Researcher: The target is a YbaB/EbfC family DNA-binding protein from Microbacteriaceae.

Target sequence: MFTDADEAIARVEDDVRRAQGRAQRMSRLQEAAAAARGVGRGREVVVQVDQTGELVDLRIADAALSRGGAGVARLVLESMRMARTDLRRNLLAAASEILGDDDPVLGGLRAQLEADATAR

Starting nanobody, numbered sequentially along the chain: QVKLQESGGGLVQPGESLTLSCAVSVRLSFVLVSGWYRQAPGKQREMVASIDFVDNTVYLDSVKGRFTVSRDNTKNTVKLQMNSLKPEDTAIYYCNALILRGLRLALYWGQGTQVTVSS

Modelled complex:
Amino acid sequence: MFTDADEAIARVEDDVRRAQGRAQRMSRLQEAAAAARGVGRGREVVVQVDQTGELVDLRIADAALSRGGAGVARLVLESMRMARTDLRRNLLAAASEILGDDDPVLGGLRAQLEADATAR
Amino acid sequence: QVKLQESGGGLVQPGESLTLSCAVSVRLSFVLVSGWYRQAPGKQREMVASIDFVDNTVYLDSVKGRFTVSRDNTKNTVKLQMNSLKPEDTAIYYCNALILRGLRLALYWGQGTQVTVSS
């Protein structure tokens, strides 16, 4: 047999857990975002970008040099796009793991990352 | 260059009210989640209230019913209305915001505003 007081206590305890859990999940997401990287792997060019999408490592195989300067530049640009796409994917994966698929924050993050990618 | 600035703190008597404001230097549409935290001397910082981009709110149990968090998209502010203040609410209050701009997802904090409730 349950009373209104027992139901109220359960709701209060659930609210406390939710408040503490949200703060903890936001902190974990900040840490995951700060550590996030993206990699773009072409056959002859590999690019790594940091958490802001900026280039932090670039490797060009000798085989790419036969394409000439314009060819290499194209491969680098393609690899940059791949690295940034990989970064978006990694951010969403971390957010999904930390927040859960039903959290509206995940939906907002996904929508804004998709809009950013399309605007490019 | 995202900046958060709290205002509205002060010294009040028990039972009185205060409204804290957090000015956000970017449009609130970039803010996924924002919240208010407090830290009393010798204690760990604790979350008091949070609000997400669809206006779902979460409150610390001891302030529920007395405090209300809200967003003002027109003024780019997040507010905390604090009613029925008690001495145990005395603390430095900080706002934060989880903001996505481009590919940078980061959590930003303000510098804090003092709230003192005395007898």

Modeller: All structures and changes in binding here are computed, not measured.

Researcher: What does L32H+L100I do to the nanobody?

Modeller: It gives a large predicted loss. In the parent sequence, L32 in CDR1 rests on the target's V105, G108 and L109, and L100 in CDR3 on its L109, Q112 and L113. The mutant cannot be placed reliably. A polar ring or a differently branched chain may suit this largely nonpolar helix face poorly, but the two effects cannot be separated.

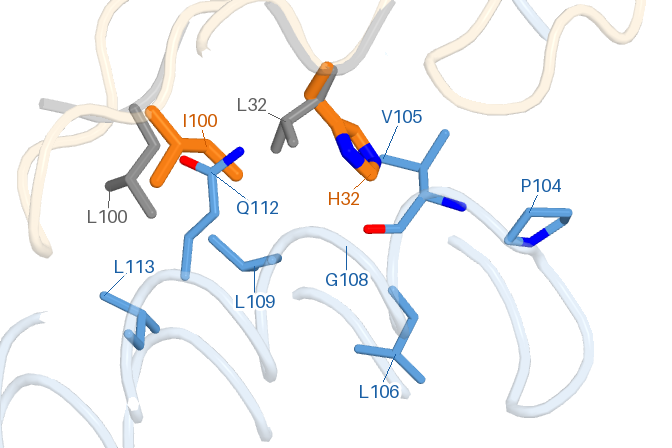
L32H+L100I laid onto the parent's pose near target V105, L109 and L113, with old side chains gray, new ones orange and target residues blue. Only one of the repeated predictions is pictured each time, with dashes for its possible hydrogen bonds; only those that persist from model to model count as bonds in the text.

Researcher: And L32I+G102Y?

Modeller: This is expected to be a much weaker binder. Isoleucine keeps position 32 hydrophobic, while tyrosine adds a ring in CDR3 where G102 only grazes the target's L113 and D116. No dependable pose emerges to show which matters.

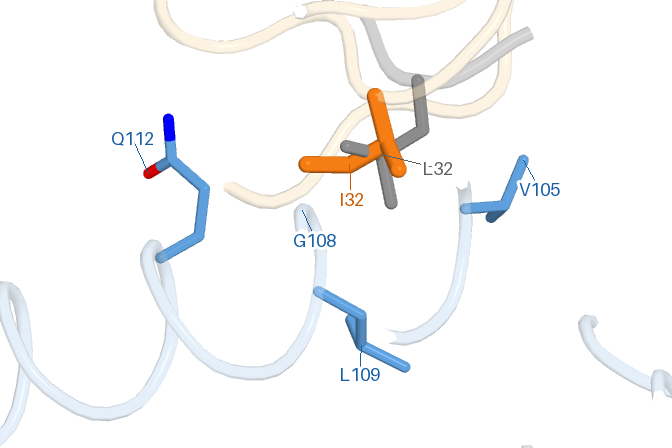
L32I beside target V105, G108, L109 and Q112.

Researcher: How does L98Y+L103Y fare, both in CDR3?

Modeller: The predicted loss is large. L98 skims the target's M26, L29 and V105, whereas Y98 sits against M26. Y103 keeps leucine's contacts with target R84, L87 and R88, adds T52 and G53, and hydrogen-bonds to R88. However, binder Y37 leaves target A23 and binder F53 leaves target P104, so the rings may gain local contacts by disturbing the wider fit.

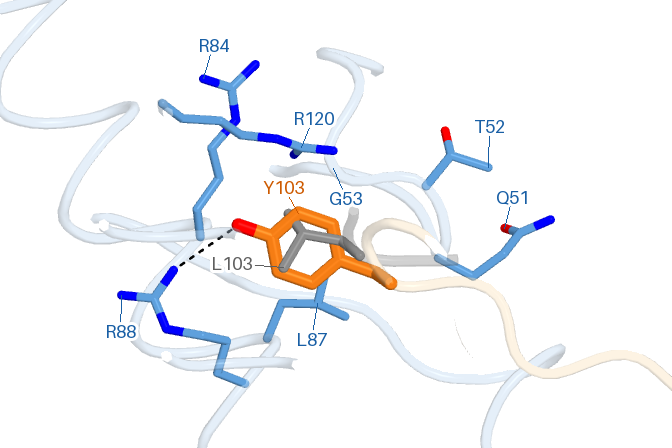
L103Y with target T52, G53, R84, L87 and R88.

Researcher: What about L100W alone?

Modeller: Expect a far weaker binder. Tryptophan retains the target's L109, Q112 and L113, reaches L91 and hydrogen-bonds to D116. Meanwhile binder L103 loses target L87 and R88, and binder S50 loses its hydrogen bond to target R22. The bulkier side chain probably displaces other parts of the interface.

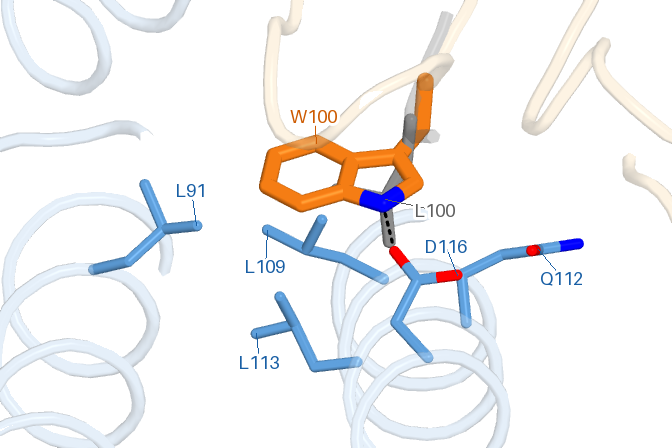
L100W among target L91, L109, Q112, L113 and D116.

Researcher: What happens with L103H?

Modeller: A large loss is predicted. Leucine lies against the target's L87, R84 and R88, while the histidine mutant has no trustworthy placement. Arginine has a long hydrocarbon stem, so this site may be greasier than its charges suggest.

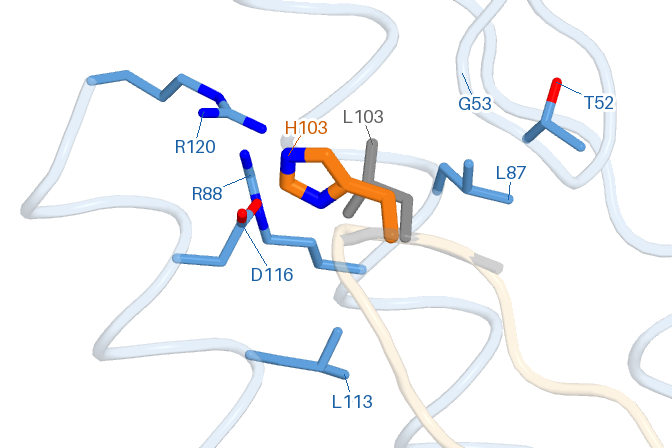
L103H laid onto the parent's pose near target L87 and R88.

Researcher: And G102W?

Modeller: It is expected to be a much weaker binder, and its pose is uncertain. Glycine hardly meets the target's L113 and D116, but the loop may need its flexibility or small size, which would also fit the earlier tyrosine mutant.

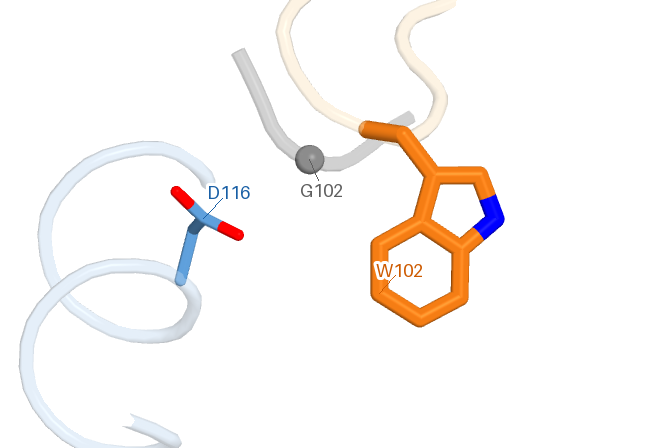
G102W near target D116.

Researcher: Does L105F, also in CDR3, change things?

Modeller: Yes, it brings a large predicted loss. Binder L105 nestles against the target's L29 and A33, and with phenylalanine no convincing complex forms in the model. Both side chains are hydrophobic, so shape is the likelier problem.

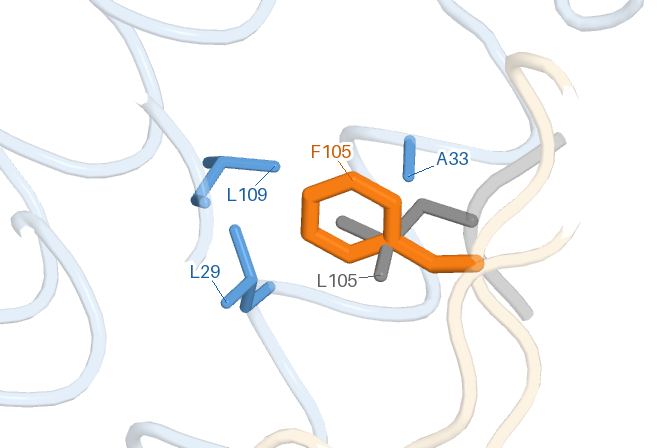
L105F beside target L29, A33 and L109.

Researcher: What comes of R104N in the same loop?

Modeller: That is a predicted gain. Arginine leans on T52 in a target loop. Asparagine keeps that contact and adds a hydrogen bond to neighbouring Q51, suggesting that a short, neutral amide suits this polar spot. The mutant becomes the parent sequence.

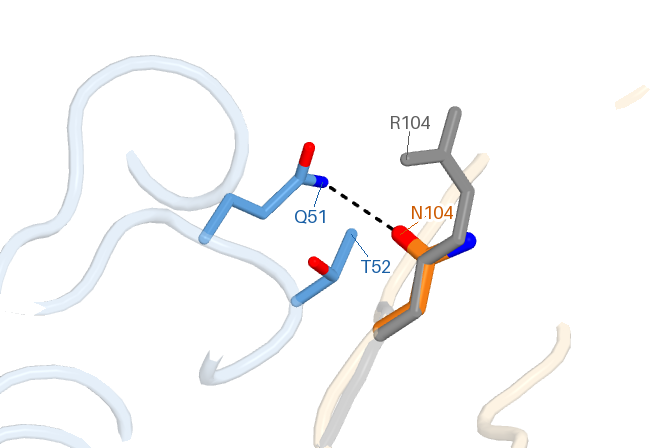
R104N next to target Q51 and T52.

Researcher: How does D52H+L98M compare with that parent?

Modeller: It is expected to be a weaker binder. In CDR2, D52 only brushes the target's P104 and V105, while H52 settles on P104. M98 makes firmer contact than leucine with target M26 and L29, and binder L32 gains target Q112. But target R22 loses both its hydrogen bond to binder S50 and its contact with binder V58, which may outweigh those additions.

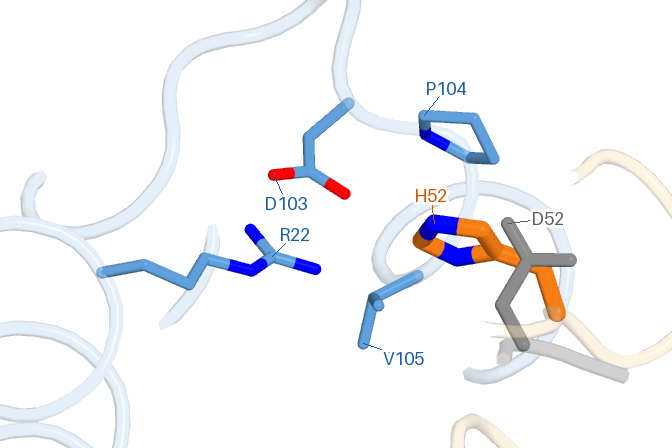
D52H near target R22, D103, P104 and V105.

Researcher: What does L103Q do?

Modeller: It produces a large predicted loss. Leucine's fit against target R84, L87 and R88 gives way to an uncertain pose. As with histidine, a polar side chain seems a poor substitute here.

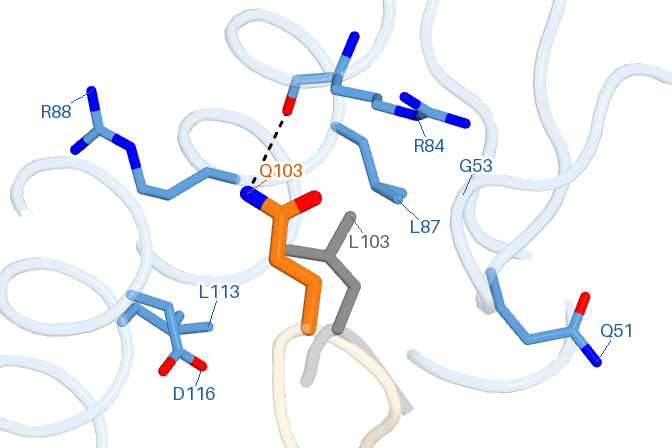
L103Q near target R84, L87 and R88.

Researcher: And S29T+L103H?

Modeller: A much weaker binder is expected, with no reliable pose. In CDR1, S29 hydrogen-bonds through its backbone to target Q112 in the parent sequence. L103H already gives a large predicted loss alone, so this says little about threonine.

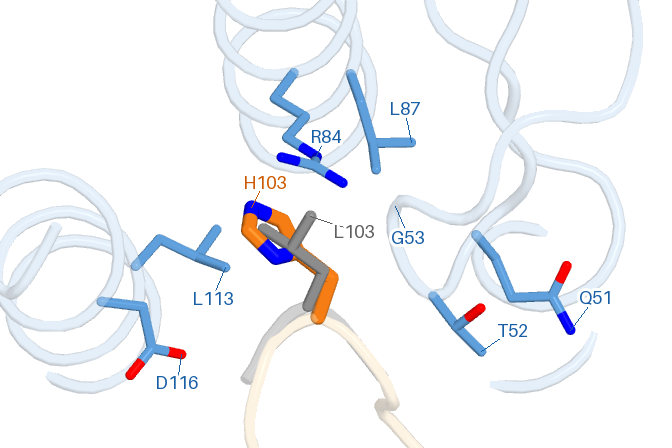
L103H near target T52, R84 and L87.

Researcher: What is the outcome for F53H+L107H?

Modeller: This one is expected to be a stronger binder. H53 in CDR2 covers the target's P104 and G108, as phenylalanine does. H107 in CDR3 keeps leucine's contacts with target M26 and Q30 and adds a hydrogen bond to the M26 backbone. Target Q112 gains a backbone hydrogen bond from binder F30 and a contact with binder L32, although L32 leaves target V105 and binder D52 nears the like-charged target D103. The added hydrogen bonds may help, but neither replacement can take sole credit. Both enter the parent sequence.

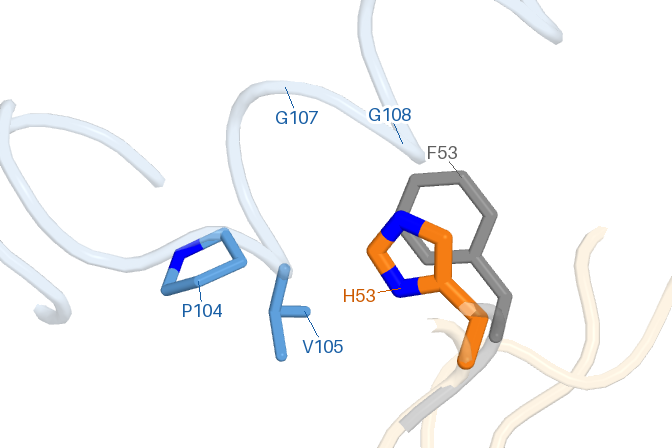
F53H beside target P104, V105 and G108.

Researcher: What about H53T+N104E?

Modeller: There is a predicted loss. Threonine scarcely reaches target P104, where histidine covers both P104 and G108. Glutamate touches target T52, as asparagine does in this parent. Losing the ring's coverage is a plausible cause, though the new charge could also contribute.

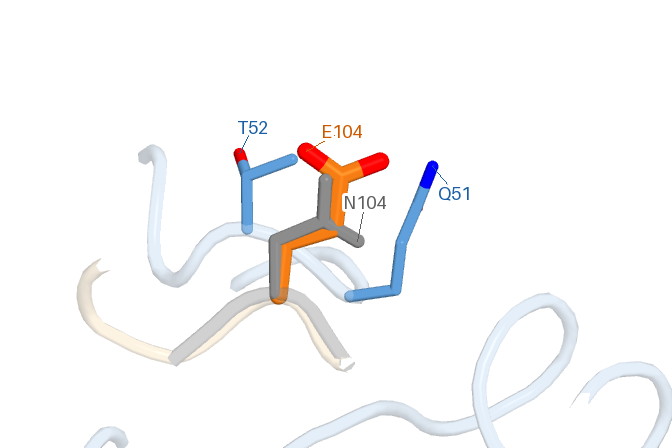
N104E next to target Q51 and T52.

Researcher: How does L100Q+L105D turn out?

Modeller: The predicted loss is large, and the mutant has no credible pose. In the parent sequence, L100 meets target L109, Q112 and L113, while L105 now touches target L29, A33, L91 and L109. Burying an amide and a charge there would probably cost water contacts with little in return.

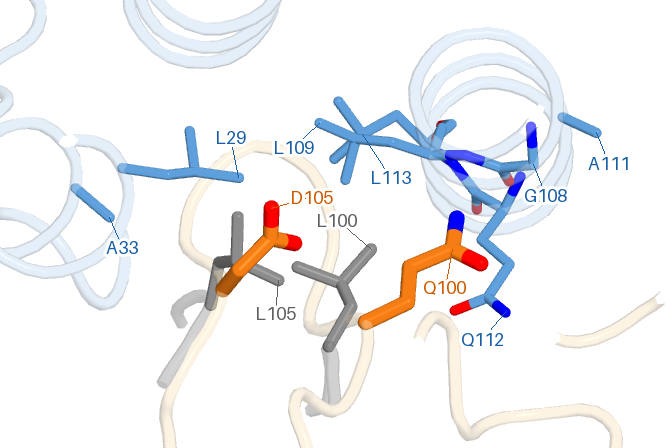
L100Q+L105D laid onto the parent's pose near target L29, A33, L109 and L113.

Researcher: And V33I+L105Y?

Modeller: It is expected to be a far weaker binder. V33 in CDR1 touches the target's M26 and V105, and binder L105 occupies the hydrophobic patch just described. The new contacts cannot be assigned with confidence. Tyrosine may fit badly, as phenylalanine seems to, but isoleucine's share is unknown.

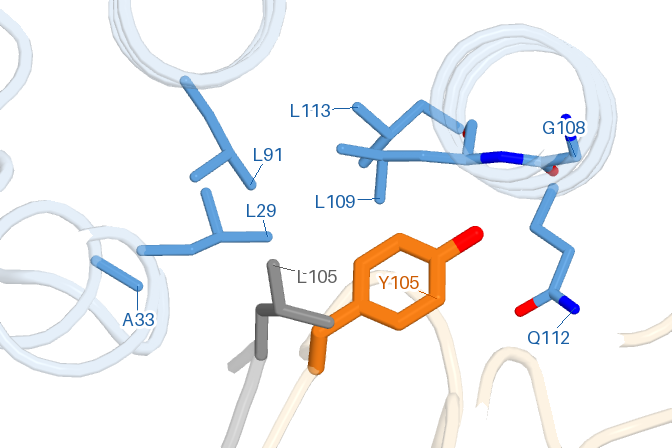
L105Y laid onto the parent's pose among target L29, A33, L91 and L109.

Researcher: What does V33E+H107L give?

Modeller: It gives a predicted gain. E33 keeps valine's contact with target M26, gives up V105 and forms a salt bridge with R22. Restoring L107 removes the hydrogen bond to target M26 but preserves contact with M26 and Q30. Binder Y37, M47 and L98 gain target A23, A19 and L29 respectively, while binder L32, S50 and D61 lose their links to target Q112, R22 and V16. The salt bridge is an appealing explanation, though its effect is not isolated. This becomes the parent sequence.

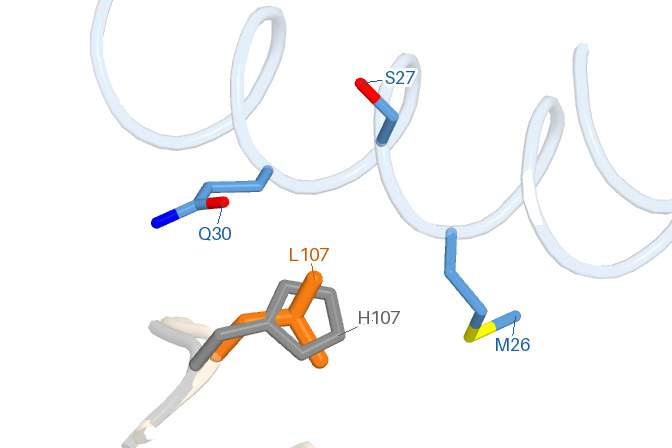
H107L beside target M26, S27 and Q30.

Researcher: What happens with F30Y+L105P?

Modeller: A large loss is predicted. Binder Y30 loses the backbone hydrogen bond to target Q112, though binder S29 picks one up. P105 keeps target A33 and L91 but misses L29 and L109. Binder L32 and E33 gain target V105, while E33 loses M26 and binder M47 loses target A19 and A23. Proline may underfill the patch or bend CDR3, although tyrosine could share the blame.

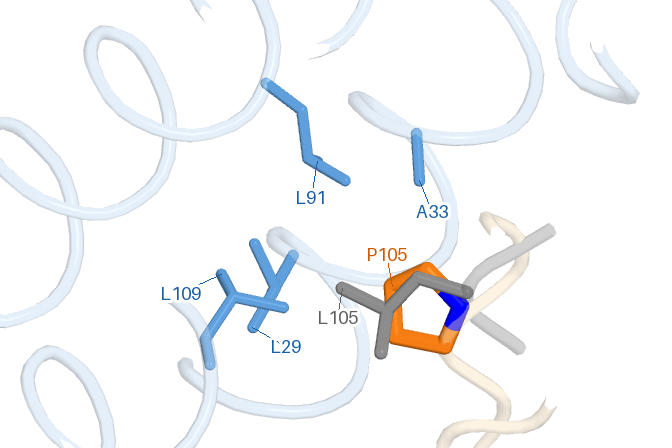
L105P among target L29, A33, L91 and L109.

Researcher: Which design is best overall?

Modeller: The one carrying V33E+F53H+R104N, with leucine back at position 107. Its modelled interface is confident, and it is expected to be a much stronger binder than the starting nanobody.

Final sequence: QVKLQESGGGLVQPGESLTLSCAVSVRLSFVLESGWYRQAPGKQREMVASIDHVDNTVYLDSVKGRFTVSRDNTKNTVKLQMNSLKPEDTAIYYCNALILRGLNLALYWGQGTQVTVSS

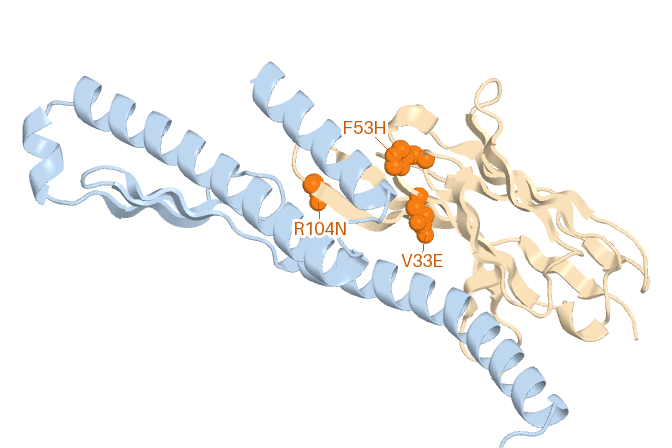
The whole final complex, with the target pale blue, the binder pale orange and side chains that differ from the start as orange spheres.

Researcher: So what does this target want from a binder?

Modeller: The predictions favor leucines on its hydrophobic helix surfaces: binder L100 against target L109 and L113, binder L103 against target L87 and the flanking arginines, and binder L105 against target L29, A33, L91 and L109. Binder L32 and L107 extend that coverage, and framework Y37 and M47 meet the helix carrying target A19 and A23.

Around this core, they favor a short amide at binder 104 for target Q51 and, on evidence from paired replacements, an acid at binder 33 for target R22 and a ring at binder 53 over target P104. They disfavor aromatic or polar substitutes at binder 100, 103 and 105, bulky rings in place of binder G102, and extra local contacts that come at the expense of the rest of the interface.